The target is the putative eukaryotic translation initiation factor 4E from Entamoeba.

Target sequence: MTTTKEIVPVHFLTTGWTYWFDLGINQVFSTSGVTATPIYTTHSVEEFWGLYDSIEKQTTLPKGIDSFFFRSGIEPKTTENGGKLQFNLQINTSSKAEFAEDVWLKLMLSCIGETIPLRDKVNGVSFSLRSFAKLTVWLKTDKEDDLRKVISFMRTTLNIPTSIDFHFFSHRGKNTTIKELN

Starting minibinder: MKLTLAEKFRTFIEHQLDAALEAGMVEEGIDVLKDYLENDITDPELKRIFREELPIVEKEIREKDAARKAQ

Folding the sequences together gives this model.
């Protein structure tokens, strides 16, 4: 019997991606404007699945918890440019909760696979657990044409229904504006 | 790897108290965090986790503070 150690190639990611966790506790000691805590950084497809298999389903967490999945070196905080593209999914039935979980996984896969449109302008994604699931794509851009590309991806690849509206929260310098998009 | 809710909460507490350590305000940070978590957290499971994990982190951060001041 010949026993060979198979060399299984590690499928390295283009960049690392960090999972962050936030209870929403404001701290007098946070000088960077970041309240979330970095938990684990993945550098490979194999490490991503290890992470994903180790964390709780988002919809089973206590309400108020935020989860973030951000490109390594980028912190989940408001920036001076770009903004947040958000949408809400109901989670009041088991099938709706499963859909929201599926969307979250597909978003993270689109991050590590670099298949999300405008990938060089994507900082990360987040899942905020409320009475609904608030999903966010964090972007370096506020250009409407760019936002429309990301929304199209969400509709066609993640199967987000046309009945769900997107909201963009633009941060230009010290101003925040809200724009509803379809 | 262990990423249970309790372990994530412990890591969160550690992260907050490390910021207090950097500011030279470890005891103030502990007091503020205890008060916030005891009085502002309403979820019984989060409260239980807090009570189990905070003493462990307090001991560790105080040891770090003492070592820093001894230099």

Every structure and every effect on binding described here comes from computation, not from experiment.

The first mutant carries Thr11Arg, in the binder's first helix, and is predicted to be neutral. Threonine rests against the target's Ile39; arginine keeps that contact and adds a hydrogen bond to the same residue's backbone. Meanwhile, binder Leu3 loses touch with target Ser54, which may offset the gain. The starting design remains the incumbent, the best so far.

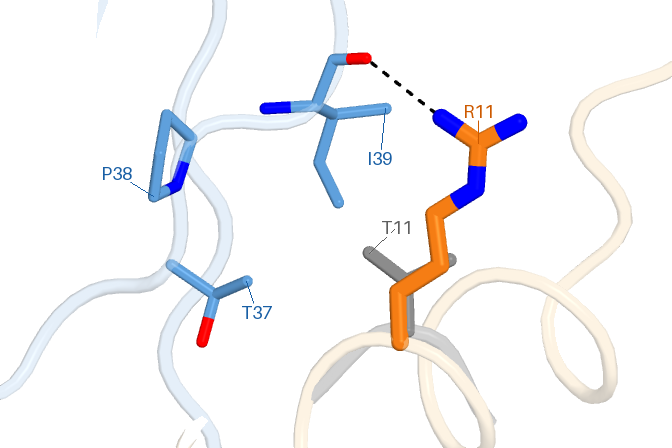
Thr11Arg beside target Thr37, Pro38 and Ile39, with the old side chain in gray, the new one in orange and target residues in blue. Here and below, any dashes link polar atoms that lie close in one sampled model; the discussion ignores those that don't recur across predictions.

Leu3Asn, in the binder's opening loop, is disfavored by the calculation. Leucine lies against target Ser54 and Ile55, whereas the asparagine mutant cannot be placed reliably on the target. A polar amide is probably a poor substitute for that hydrophobic contact, and leucine stays.

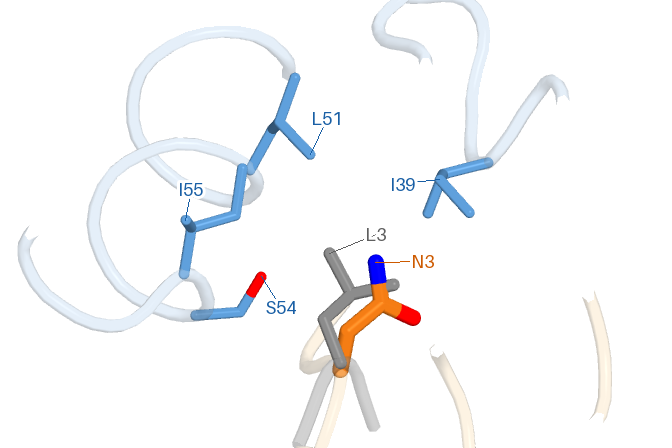
Leu3Asn with target Ile39, Leu51, Ser54 and Ile55.

Phe12Trp, in the first helix, comes out ahead in the prediction. Phenylalanine touches target Leu23 and Ile25. Tryptophan sits against Phe21 and Leu23 and hydrogen-bonds to Asp22 and the backbone of Thr35, suggesting that this site suits a large ring with a polar group. Nearby, binder His15 and Gln16 gain hydrogen bonds to the target backbone at Ala36 and Thr35, respectively, and binder Val32 meets target Phe29. Although His15 gives up target Pro38 and Leu3 gives up target Ser54, this mutant becomes the incumbent.

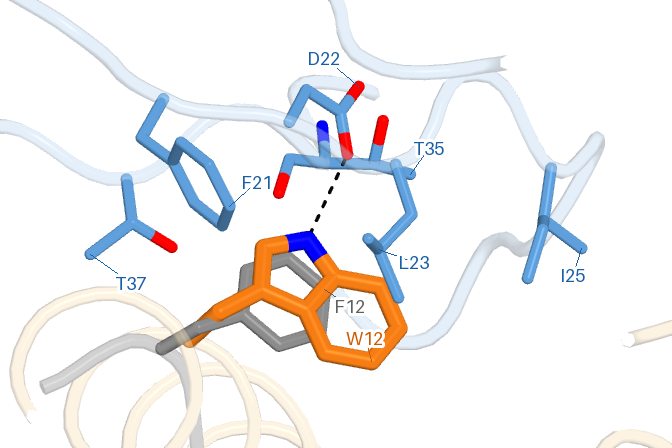
Phe12Trp among target Phe21, Asp22, Leu23, Ile25, Thr35 and Thr37.

For Lys2Leu, in the opening loop, the predicted effect is negative. Either side chain only grazes target Ser54, so the contacts do not explain the difference. The replacement is dropped.

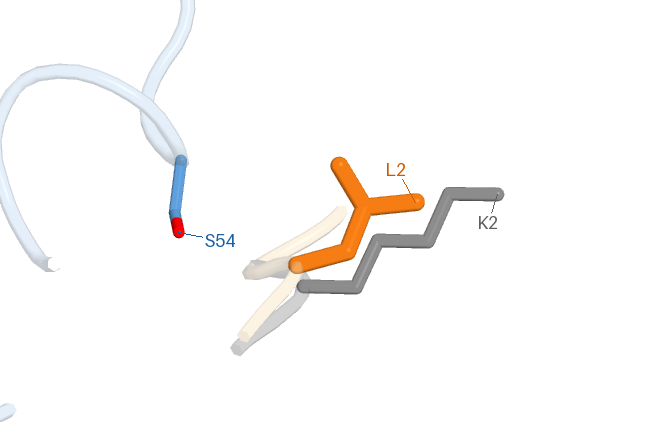
Lys2Leu near target Ser54.

Ala19Arg, in the first helix, comes out level with the incumbent in the calculation. Alanine touches target Phe29, while arginine reaches Ser30 and hydrogen-bonds to the backbone of Val34. Binder Tyr36 gains a bond to the backbone of target Leu23, but binder Trp12 and His15 lose theirs to Thr35 and Ala36. It looks like an even trade, and alanine is kept.

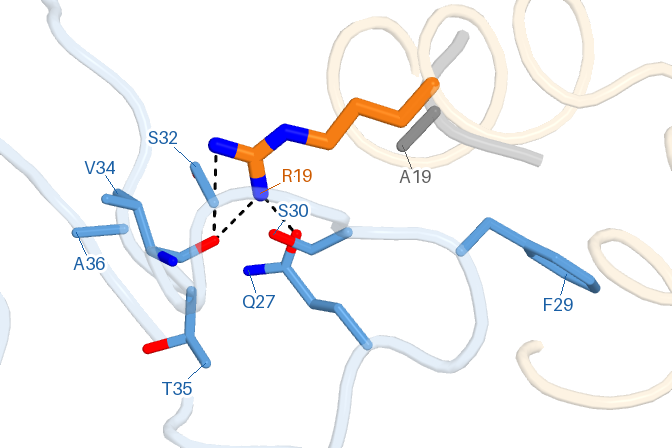
Ala19Arg alongside target Phe29, Ser30, Val34 and their neighbors.

Asp43Ile, in the loop before the binder's third helix, is computed to be strongly unfavorable. Aspartate lies against target Pro62; with isoleucine, the model finds no dependable arrangement of the complex. Aspartate often stabilizes turns, so a branched hydrophobic residue may upset the loop itself. The incumbent stands.

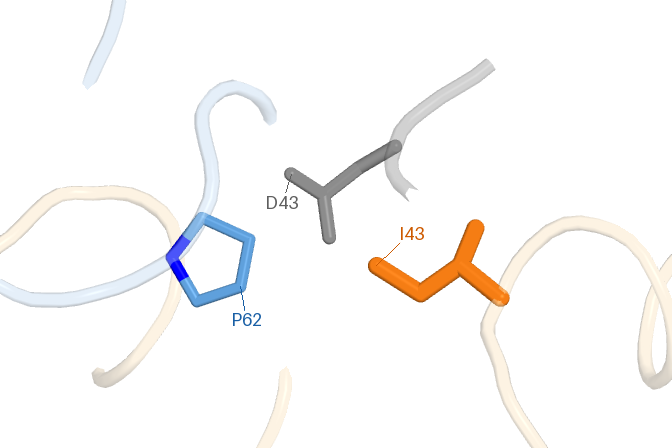
Asp43Ile near target Pro62, with the mutant overlaid on the earlier design's pose.

With Phe9Tyr, in the first helix, the design falls far behind in the prediction. Phenylalanine contacts target Phe21 and Leu23, and adding a hydroxyl leaves the binder's position uncertain. The likely trouble is extra length, or a polar group buried among hydrophobic side chains. Tyrosine is not carried forward.

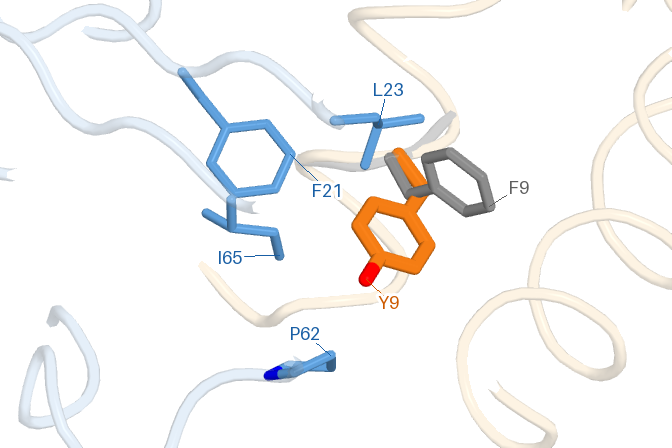
Phe9Tyr with target Phe21, Leu23, Pro62 and Ile65.

Lys2Glu reverses a charge in the opening loop and is predicted to be deleterious. Lysine brushes target Ser54, glutamate makes no lasting contact, and binder Trp12 loses its hydrogen bond to the backbone of target Thr35. Since leucine also fares worse here, lysine may contribute through its positive charge in a way the contacts do not show. It stays in place.

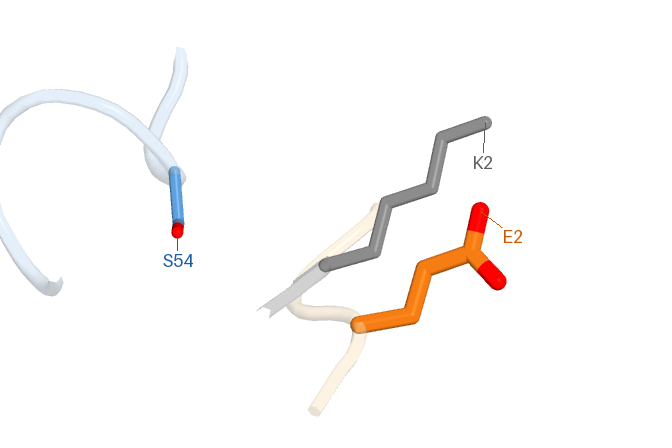
Lys2Glu shown with target Ser54.

The calculation heavily disfavors Lys8Trp, in the first helix. Lysine hydrogen-bonds to target Tyr19 and lays its carbon chain along Tyr19, Phe21 and Ile39. The tryptophan mutant has no trustworthy placement and is set aside. A rigid, bulky ring presumably cannot stand in for a slender chain with a charged tip.

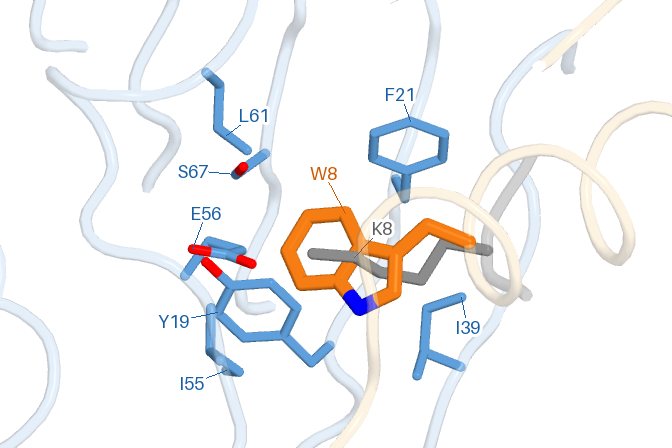
Lys8Trp amid target residues including Tyr19, Phe21, Ile39 and Glu56.

Gln16Glu, also in the first helix, has a large negative predicted effect. Glutamine hydrogen-bonds to the backbone of target Thr35, while glutamate leaves the binding mode unresolved. The two are nearly the same shape, but glutamate cannot donate a hydrogen bond and may bring a negative charge up to a backbone carbonyl. Glutamine is retained.

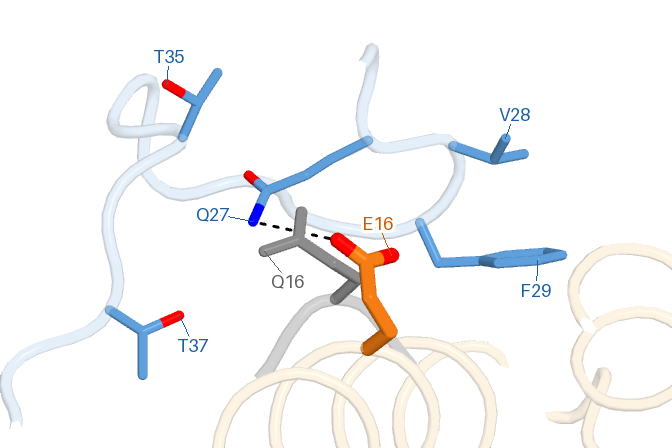
Gln16Glu beside target Gln27, Val28, Phe29, Thr35 and Thr37.

Tyr36Phe, in the second helix, is favored by the calculation. Tyrosine touches target Ile25 and hydrogen-bonds to the backbone of Asn26. Phenylalanine forgoes that bond and settles against both Leu23 and Ile25. Hydrophobic contact with this target loop seems to be worth more than a hydrogen bond that water could also supply. This mutant, which also carries Trp12, is the new incumbent.

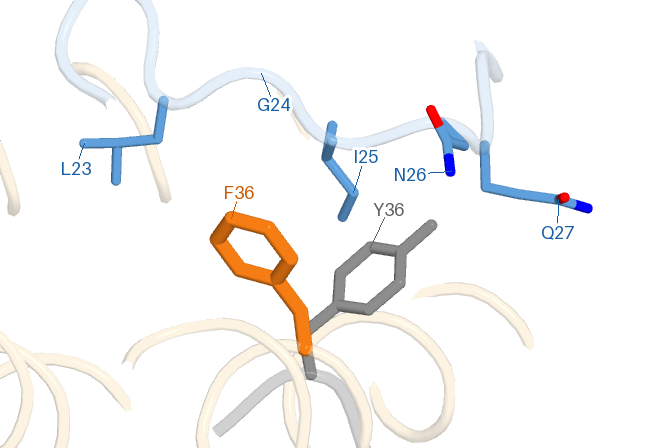
Tyr36Phe along the target stretch from Leu23 to Gln27.

Phe9Val, in the first helix, is predicted to be highly beneficial. Where phenylalanine contacts target Phe21 and Leu23, valine touches only Phe21. Leu46, in the binder's third helix, now reaches target Leu23, while binder Lys8 loses contact with target Ile39. Taken with the tyrosine result, this suggests a crowded site, where a smaller side chain lets the neighboring helix close in. Valine joins the incumbent.

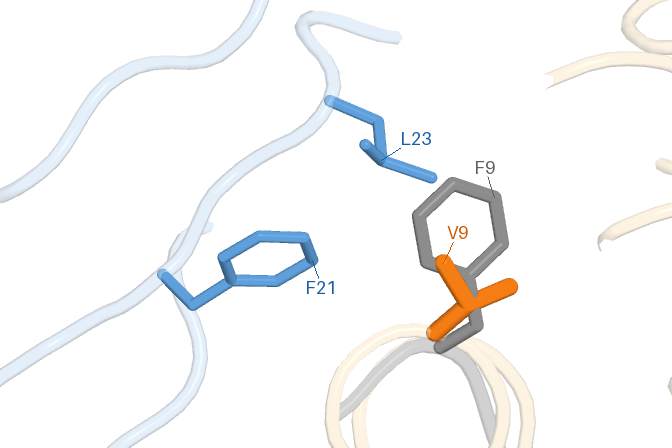
Phe9Val facing target Phe21 and Leu23.

Met25Val, in the loop after the first helix, leaves the prediction essentially unchanged. Both side chains lean on target Phe29, which apparently accepts either hydrophobic shape. The incumbent keeps methionine.

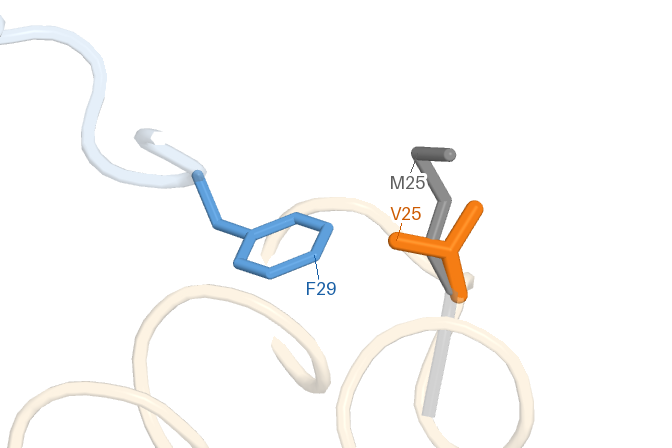
Met25Val next to target Phe29.

In the opening loop, Leu3Phe is computed to be neutral. Leucine contacts target Ser54 and Ile55; phenylalanine adds Ile39, Tyr40 and Leu51, plus a hydrogen bond between its backbone and that of Ser54. Binder Met1 also meets target Gly50, and binder Lys8 regains target Ile39. The contacts do not reveal why this broader footprint brings no advantage, and leucine remains.

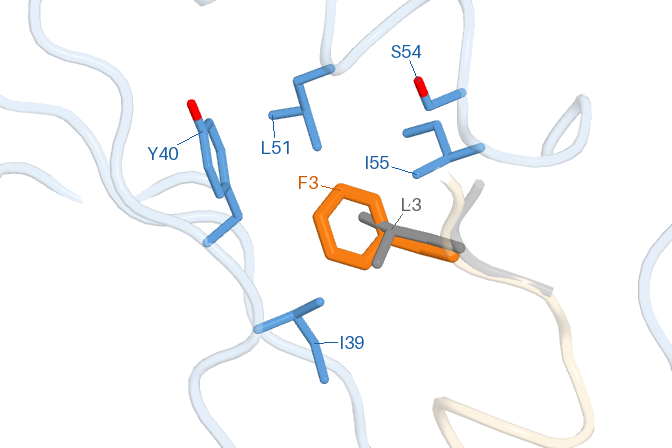
Leu3Phe with target Ile39, Tyr40, Leu51, Ser54 and Ile55.

Trp12Phe, which restores the starting residue in the first helix, comes out behind in the prediction. Phenylalanine still reaches target Phe21, Leu23 and Ile25, but lacks tryptophan's hydrogen bonds to Asp22 and the Thr35 backbone. Binder His15 recovers target Pro38 and loses its bond to the Ala36 backbone. The polar network around tryptophan thus appears to matter with Val9 and Phe36 present too, and tryptophan stays.

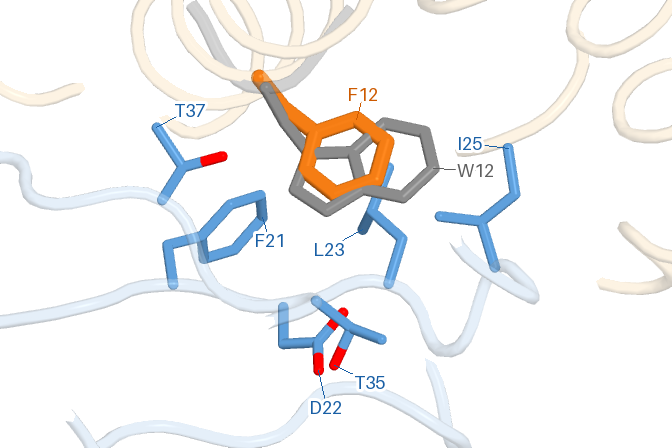
Trp12Phe surrounded by target Phe21, Asp22, Leu23, Ile25, Thr35 and Thr37.

The best design overall combines Phe9Val, Phe12Trp and Tyr36Phe. It comes out far ahead of the start in the prediction, with a confidently modelled interface.

Final sequence: MKLTLAEKVRTWIEHQLDAALEAGMVEEGIDVLKDFLENDITDPELKRIFREELPIVEKEIREKDAARKAQ

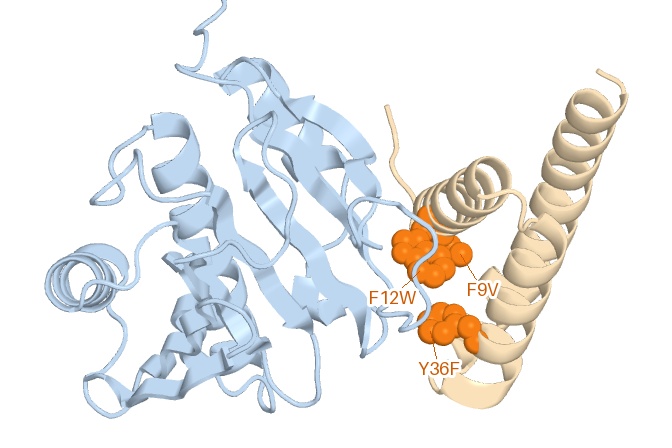
The whole final complex, with the target in pale blue, the binder in pale orange and side chains that differ from the start as orange spheres.

For this target, the predictions favor a binder whose first helix carries the interface. Position 8 wants lysine, which in the final model hydrogen-bonds to target Tyr19 and forms a salt bridge with Glu56. Position 9 wants a small hydrophobic residue against target Phe21. Position 12 wants tryptophan, which combines hydrophobic contact with bonds to target Asp22 and Thr35, while binder His15 and Gln16 bond along the target's Thr35 to Thr37. Around that core, binder Phe36, Leu46 and Phe50 give target Leu23 a nonpolar cover.

The calculations also favor keeping the binder's Lys2, Asp43 and a hydrophobic residue at position 3. They argue against tryptophan at 8, aromatic rings at 9, glutamate at 16 and a hydroxyl on the ring at 36. Arginine at 11 or 19, valine at 25 and phenylalanine at 3 are tolerated without predicted gain, so added contacts alone are a poor guide to a better design.